# Side-chain swaps in a minibinder against the ribonuclease P protein

The target was the ribonuclease P protein component from Pseudomonadota.

Target sequence: MGSGSHATKITRSETFGGLLKTRPVAKTDRLMLHALFEDTPPQFGILIPKRLAKRAVDRNTLKRLIRHACQDALGNYQGKFLVRLSKPVCAVGHSDRAAWWTELQQLFNDLSRRVPSQH

Starting binder sequence: SVQDIYDTKYSVLTALAEDPATLREALRLLRQFINAKSRKELERVSKKIMKILIREIAKHLAD

Backbone model:
Amino acid sequence: MGSGSHATKITRSETFGGLLKTRPVAKTDRLMLHALFEDTPPQFGILIPKRLAKRAVDRNTLKRLIRHACQDALGNYQGKFLVRLSKPVCAVGHSDRAAWWTELQQLFNDLSRRVPSQH
Amino acid sequence: SVQDIYDTKYSVLTALAEDPATLREALRLLRQFINAKSRKELERVSKKIMKILIREIAKHLAD
């Protein structure tokens, strides 16, 4: 009857550590998705290491895109999720955003094929 | 596997750590993990890696 839950941010570093103990549930060329499937409202974290994306403006652009994708995709899931950059990037300009959005859609499509949403 | 999970933690730690001392510590701990001869030693090293990883994540989140 009701809609899905709004995904909120993970704020504790220990929670990120727990997620990193899991094998990725989905991956793309440059992104990895970790999950702990629990009977809790969806929460997500984002890791964009400085060594992989050296400019703050690029990290912030990626964080915004990933946050939007998580909000779009995770509302019908339960548990904790972590999206992380896994390969170096040089720049994230305006012209790169569509490609990143496509890669994020691929990531969450991979998740949905392997682990159907719970509604 | 345990190997895959350890590789993930090490990979993420080396990507997050900015200073050379932390990178040297991570490499030293990797050598200890590879050369460990007991479960107790493996657990000790794994706890140290996780502790450092959580610290580096905390710095990342504060940034």
């Amino acid at each position: 009857m009701g809609s899905g839950s709004h995904a909120t941010k993970i704020t504790r570093s220990e929670t990120f550590g727990g997620l990193l103990k899991t094998r990725p549930v989905a991956k793309t060329d440059r992104l990895m998705l970790h999950a702990l499937f629990e009977d809790t409202p969806p929460q997500f974290g984002i890791l964009i290491p400085k060594r992989l994306a050296k400019r703050a403006v690029d990290r912030n652009t990626l964080k915004r895109l990933i946050r939007h994708a998580c909000q779009d995709a995770l509302g019908n899931y339960q548990g904790k999720f972590l999206v992380r950059l896994s390969k170096p990037v040089c720049a994230v300009g305006h012209s790169d955003r569509a490609a990143w959005w496509t890669e994020l859609q691929q990531l969450f499509n991979d998740l949905s094929r392997r682990v159907p949403s719970q509604h | 596997s345990v190997q895959d999970i350890y590789d993930t933690k090490y990979s993420v730690l080396t990507a997050l750590a900015e200073d050379p001392a932390t990178l040297r510590e991570a490499l030293r701990l990797l050598r200890q993990f590879i050369n460990a001869k007991s479960r107790k030693e493996l657990e000790r090293v794994s706890k140290k890696i996780m502790k450092i990883l959580i610290r580096e994540i905390a710095k990342h989140l504060a940034d």

All structures and binding effects described here were predicted by computation, not measured.

## 1. Glu18 to Asp and Leu23 to Lys

According to the structural model, swapping binder Glu18 to Asp and Leu23 to Lys decreased binding. Glu18, in a loop, had formed a salt bridge with target Lys50, which the shorter Asp did not maintain. Position 23, in helix 2, lost a glancing contact with target Arg51, and binder Ala17 lost its backbone hydrogen bond to that residue. Neither swap could be blamed alone, and the starting design remained the current lead.

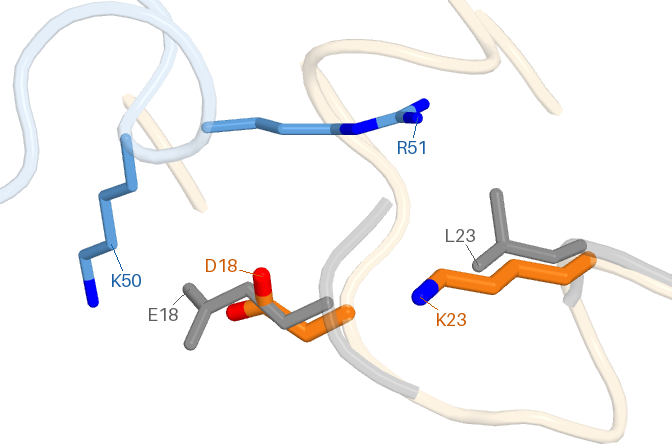
Glu18 to Asp and Leu23 to Lys near target Lys50 and Arg51, with old side chains gray, new ones orange and target residues blue. These views use one predicted model apiece and draw its polar contacts as dashes; the description keeps to bonds found in a majority of the models.

## 2. Ser46 to Gln and His60 to Tyr

Swapping binder Ser46 to Gln and His60 to Tyr left the predicted hold on the target tighter. Both sat in helix 3, where position 46 made no lasting contact before or after. His60 had rested against target Leu47 and Ile48, hydrogen bonding to the Ile48 backbone. Tyr kept that bond, added one to the target Ile46 backbone, and lay against Ile46 and Leu47. Its longer, hydroxyl-tipped ring plausibly suited this strand, although the swaps were not separated. Both were carried into the new lead.

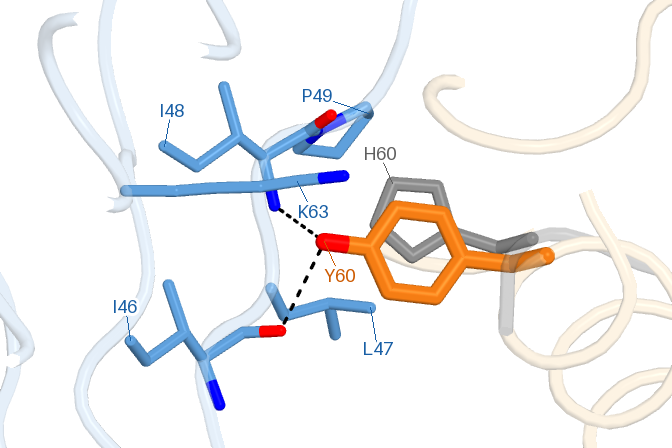
His60 to Tyr beside target Ile46, Leu47, Ile48, Pro49 and Lys63.

## 3. Tyr60 to Glu and Leu61 to Val

Per the model, binding after swapping binder Tyr60 to Glu and Leu61 to Val moved sharply downward from the current lead. Glu60 touched target Lys50 but gave up tyrosine's packing and backbone hydrogen bonds. The shorter Val61 reached target Phe16 but no longer Ser13, and binder Leu16 and Glu18 also lost contacts. A charge facing a nonpolar strand was probably costly, though either swap could have contributed.

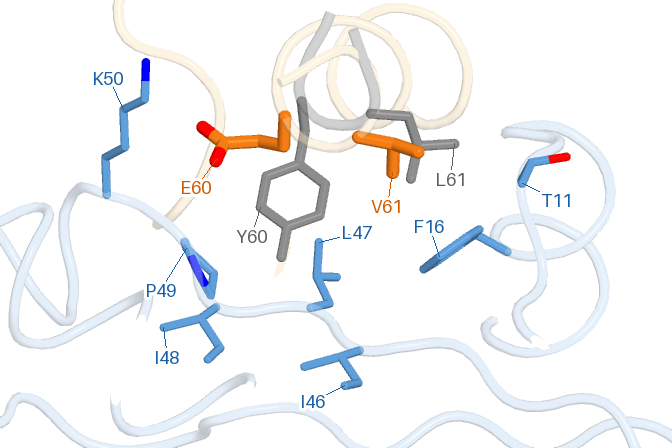
Tyr60 to Glu and Leu61 to Val near target Phe16 and Ile46 through Lys50.

## 4. Leu16 to Phe

Introduced into the binder's helix 1, Leu16 to Phe was a predicted setback for binding. Both side chains pressed against target Leu47 and Pro49. Elsewhere, binder Ser11 gained a hydrogen bond to target Arg84, while binder Glu18 lost its salt bridge. The rigid ring may have fitted less comfortably than leucine, but the contacts gave no clear cause.

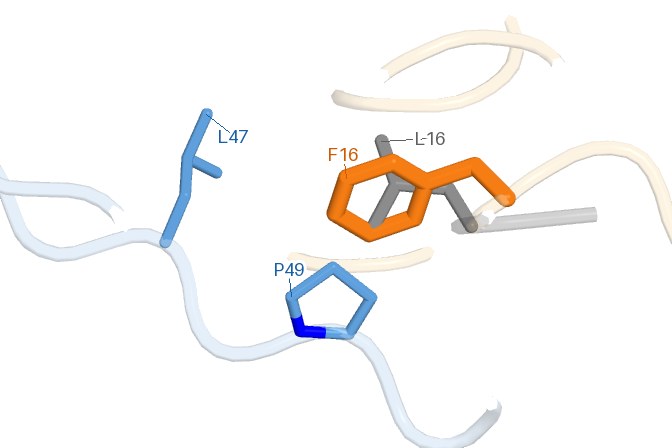
Leu16 to Phe beside target Leu47 and Pro49.

## 5. Ala15 to Leu and Leu16 to Phe

According to the structural model, swapping binder Ala15 to Leu and Leu16 to Phe greatly decreased binding. Leu15 kept alanine's contacts with target Pro49 and Leu52 and added Arg51, while Phe16 again met target Leu47 and Pro49. The loss exceeded that from Phe16 alone, suggesting that bulk at position 15 crowded this patch, at least beside phenylalanine.

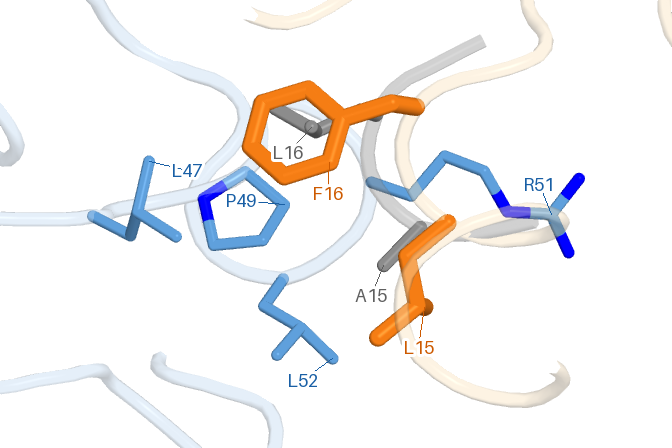
Ala15 to Leu and Leu16 to Phe with target Leu47, Pro49, Arg51 and Leu52.

## 6. Ile57 to Leu

Swapping binder Ile57 to Leu left the predicted hold about as it was in the current lead. This helix 3 position still lay against target Ser13 and Phe16, and now also reached Leu20 and Leu47. An equally sized nonpolar side chain apparently served as well, but its wider contacts brought no gain, and Ile stayed.

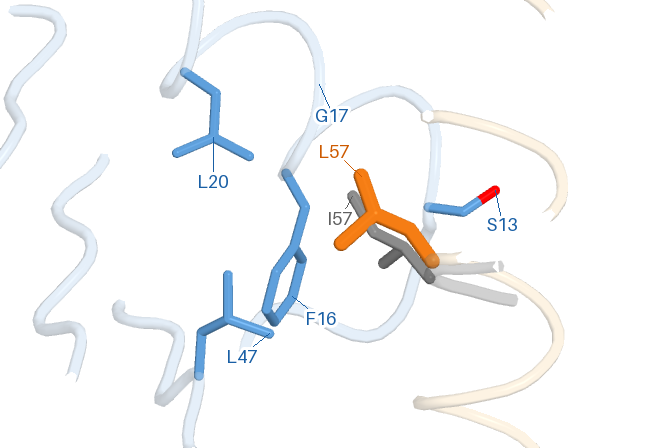
Ile57 to Leu among target Ser13, Phe16, Gly17, Leu20 and Leu47.

## 7. Ala58 to Leu and Asp63 to Tyr

Per the model, binding after swapping binder Ala58 to Leu and Asp63 to Tyr fell steeply. Ala58, in helix 3, had grazed target Ser13, and Leu merely brushed Ser13 and Phe16. At the binder's tail, Tyr63 exchanged a salt bridge with target Lys50 for hydrogen bonds to Ala7 and Arg67 and packing against Thr8, Lys9 and Phe44. Meanwhile, binder Ile54, Ile57 and Tyr60 lost established contacts. One or both swaps may have unseated helix 3.

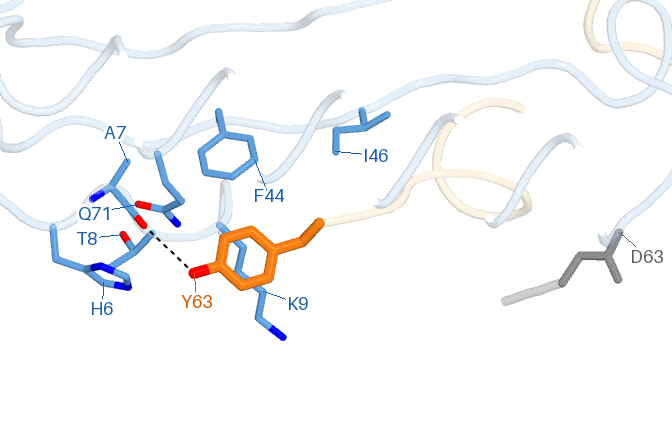
Asp63 to Tyr near target Ala7, Thr8, Lys9 and Phe44, with the old binder overlaid on the new pose.

## 8. Met50 to Tyr

In the binder's helix 3, Met50 to Tyr was a neutral change for predicted binding. The ring covered target Gly17 and Lys21, just as methionine had. This surface seemed to accept either a flexible chain or an aromatic ring, and the lead kept Met.

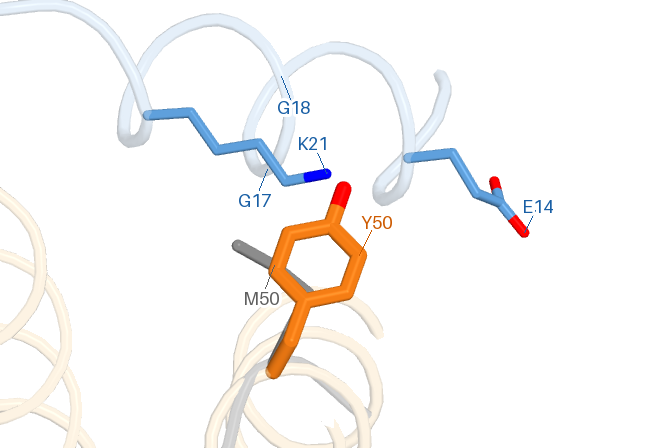
Met50 to Tyr beside target Glu14, Gly17, Gly18 and Lys21.

## 9. Ala15 to Ser

According to the structural model, swapping binder Ala15 to Ser left binding essentially unaffected. Like alanine, serine nestled against target Pro49 and Leu52, and its hydroxyl found no partner on the target. Together with mutant 5, this suggested that small size mattered more here than polarity. Ala was retained.

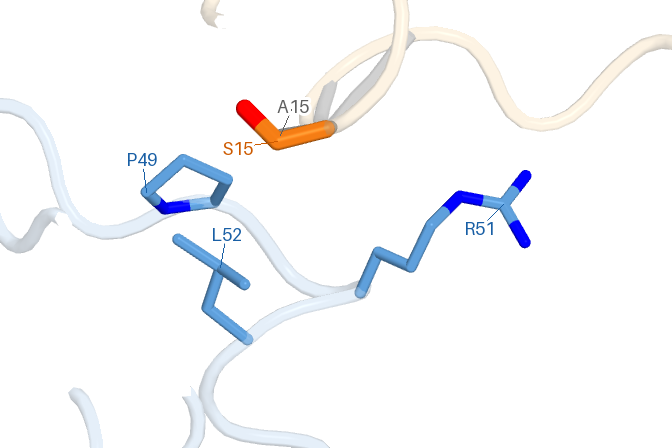
Ala15 to Ser near target Pro49, Arg51 and Leu52.

## 10. Lys9 to Gln

Swapping binder Lys9 to Gln tightened the predicted hold relative to the current lead. Lysine, in helix 1, had only skimmed target Leu20, whereas glutamine hydrogen bonded to its backbone. Along the same helix, binder Asp4 met target Arg23, binder Thr8 met target His34, and binder Ser11 hydrogen bonded to target Arg84. A neutral amide may have let the helix settle against this positively charged surface. The salt bridge from binder Glu18 disappeared, so it was apparently dispensable. This mutant became the current lead.

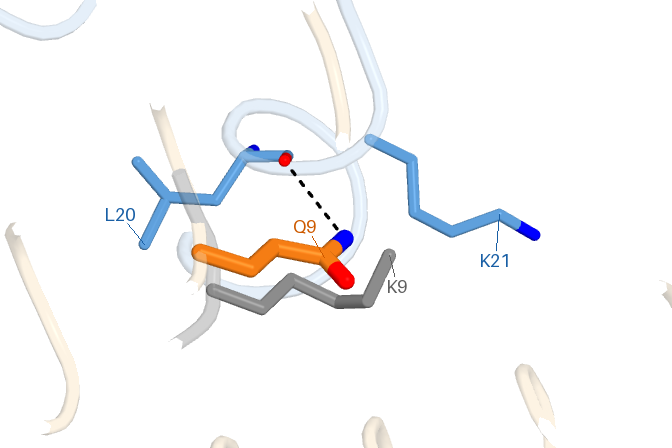
Lys9 to Gln beside target Leu20 and Lys21.

## 11. Thr14 to Glu and Tyr60 to Met

Introduced together into the binder, Thr14 to Glu and Tyr60 to Met were a setback for predicted binding. Position 14 kept its backbone hydrogen bond to target Arg51. Met60 leaned on target Phe16 and Leu47 but lacked tyrosine's bonds to the target backbone, and binder Asp4 and Thr8 lost their packing. The missing hydrogen bonds offered an explanation consistent with mutant 3, although an effect of Glu14 could not be excluded.

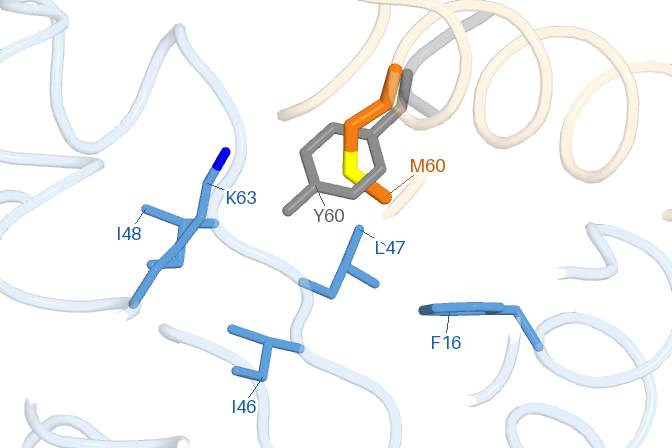
Tyr60 to Met with target Phe16, Ile46, Leu47, Ile48 and Lys63.

## 12. Ile57 to Val

Per the model, binding after swapping binder Ile57 to Val moved neither up nor down appreciably. Valine, one carbon smaller, still reached target Ser13 and Phe16. As in mutant 6, the exact shape of the branched nonpolar side chain seemed unimportant. The lead was unchanged.

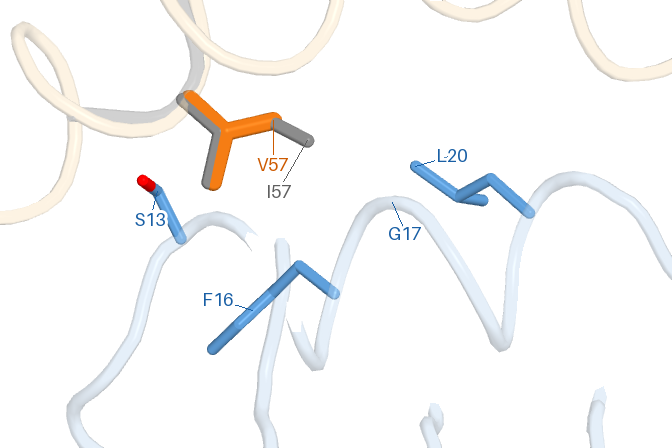
Ile57 to Val near target Ser13, Phe16, Gly17 and Leu20.

## 13. Thr14 to Trp

According to the structural model, swapping binder Thr14 to Trp made little difference to binding. The large ring added packing against target Arg51, while the hydrogen bond to that residue persisted. That bond came from the backbone of helix 1, which probably explained its survival with Thr, Glu and Trp alike. Thr stayed.

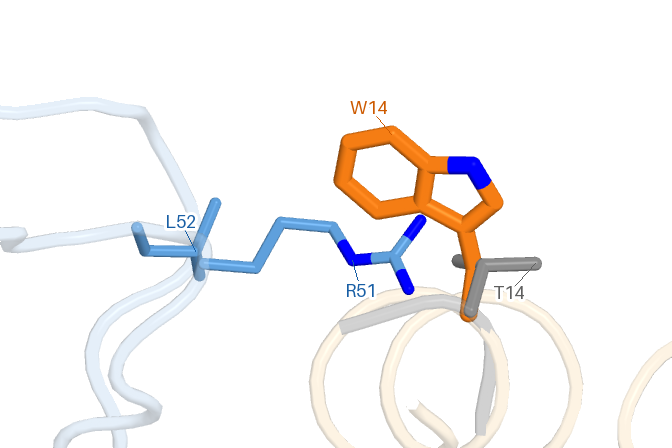
Thr14 to Trp beside target Arg51 and Leu52.

## 14. Asp63 to Pro

Swapping binder Asp63 to Pro left the predicted hold much as it was. The terminal residue lost its salt bridge with target Lys50 and found no stable replacement. Charge pairs at mobile chain ends often contribute little, and a proline there had little helix to disrupt. The swap was not kept.

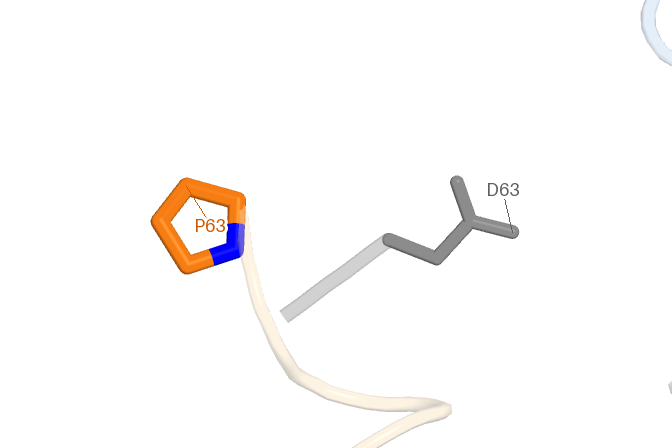
Asp63 to Pro, with the old binder overlaid on the new pose and no target residue near enough to draw.

## 15. Ser11 to Glu and Lys40 to Ala

Per the model, binding after swapping binder Ser11 to Glu and Lys40 to Ala stayed about level with the current lead. Glu11 turned the hydrogen bond with target Arg84 into a salt bridge, while position 40, in helix 3, engaged the target in neither form. The cost of stripping water from the charges may have offset their attraction. Neither swap was carried forward.

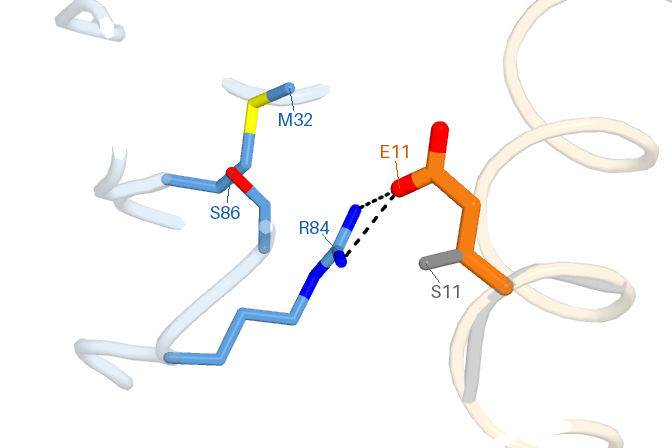
Ser11 to Glu near target Met32, Arg84 and Ser86.

## 16. Gln46 to Ser and Ile54 to Asn

Introduced into the binder's helix 3, Gln46 to Ser and Ile54 to Asn were together neutral for predicted binding. Position 46 only grazed target Lys21 either way. Ile54 had rested on target Ser13 and Glu14, whereas Asn54 stayed against Glu14 and made a backbone hydrogen bond to Ser13. This polar patch apparently did not require a hydrophobic partner. The lead was unchanged.

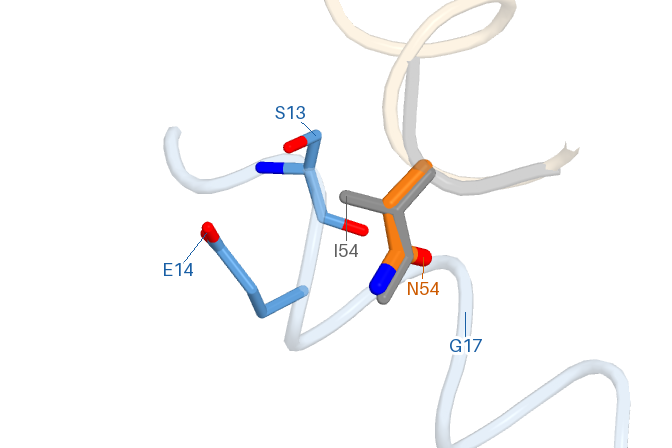
Ile54 to Asn beside target Ser13, Glu14 and Gly17.

## 17. Gln9 to Trp

According to the structural model, swapping binder Gln9 to Trp left binding about the same. Tryptophan preserved the hydrogen bond to the target Leu20 backbone and added packing against Leu20 and Lys21. Both side chains offered an uncharged NH donor, which may have been their shared advantage over lysine. Gln remained.

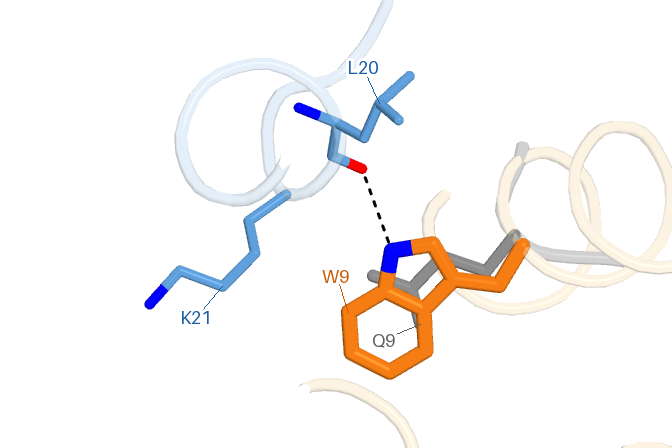
Gln9 to Trp beside target Leu20 and Lys21.

## 18. Ile57 to His and Ala58 to Leu

Swapping binder Ile57 to His and Ala58 to Leu left the predicted hold far looser than in the current lead. His57 kept contact with target Phe16 but lost Ser13, which Leu58 now pressed against. Binder Leu61 parted from both those residues, and binder Ile54 from target Glu14. Polarity at position 57 or bulk at 58 could have disturbed helix 3. Leu58 also appeared in mutant 7, making it suspect, but it was never tried alone.

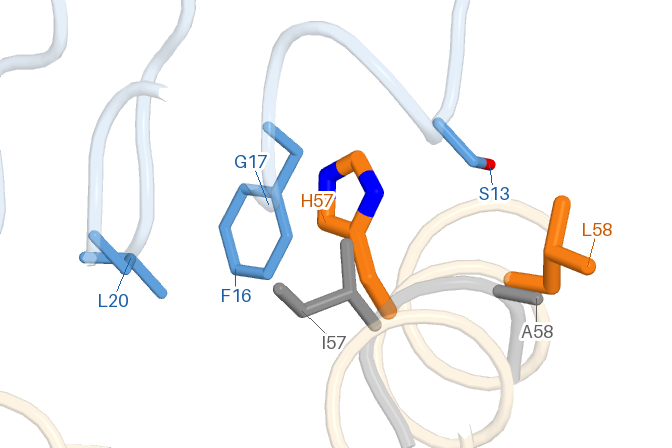
Ile57 to His and Ala58 to Leu near target Ser13, Phe16, Gly17 and Leu20.

## The final design and what the target wanted

The best design was mutant 10, which carried Lys9 to Gln, Ser46 to Gln and His60 to Tyr. It was predicted to bind far better than the start, with a confidently modelled interface.

Final binder sequence: SVQDIYDTQYSVLTALAEDPATLREALRLLRQFINAKSRKELERVQKKIMKILIREIAKYLAD

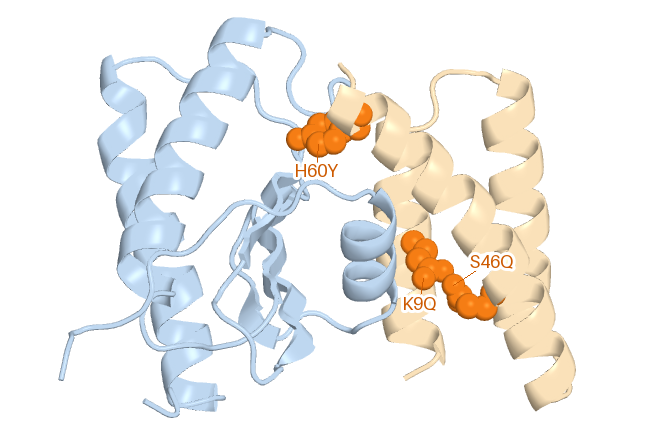
The final complex, with the target pale blue, the binder pale orange and side chains differing from the start as orange spheres.

The predictions favored binder side chains that hydrogen bonded to the target's backbone: Gln or Trp at position 9 for target Leu20, and Tyr at 60 for target Ile46 and Ile48, although position 60 was only changed in paired swaps.

Around these, they favored modestly sized packing residues. Binder helix 1 did best with small Ala or Ser at 15 and Leu at 16, facing target Leu47, Pro49 and Leu52. Helix 3 did well with Ile, Leu or Val at 57 and Leu at 61, facing target Ser13 and Phe16. Binder positions 11, 14, 50 and 54 each tolerated different chemistry, and the salt bridges to target Lys50 appeared individually dispensable.

The predictions argued against Phe at binder position 16 and, from paired swaps, against Leu at 15 or 58, His at 57, and Glu or Met at 60. Asp18 with Lys23, Val61 and Tyr63 likewise appeared only in mutants predicted to bind less well. Extra bulk or contact alone earned little, and the favored designs added bonds to the target's backbone while keeping both contacting helices seated.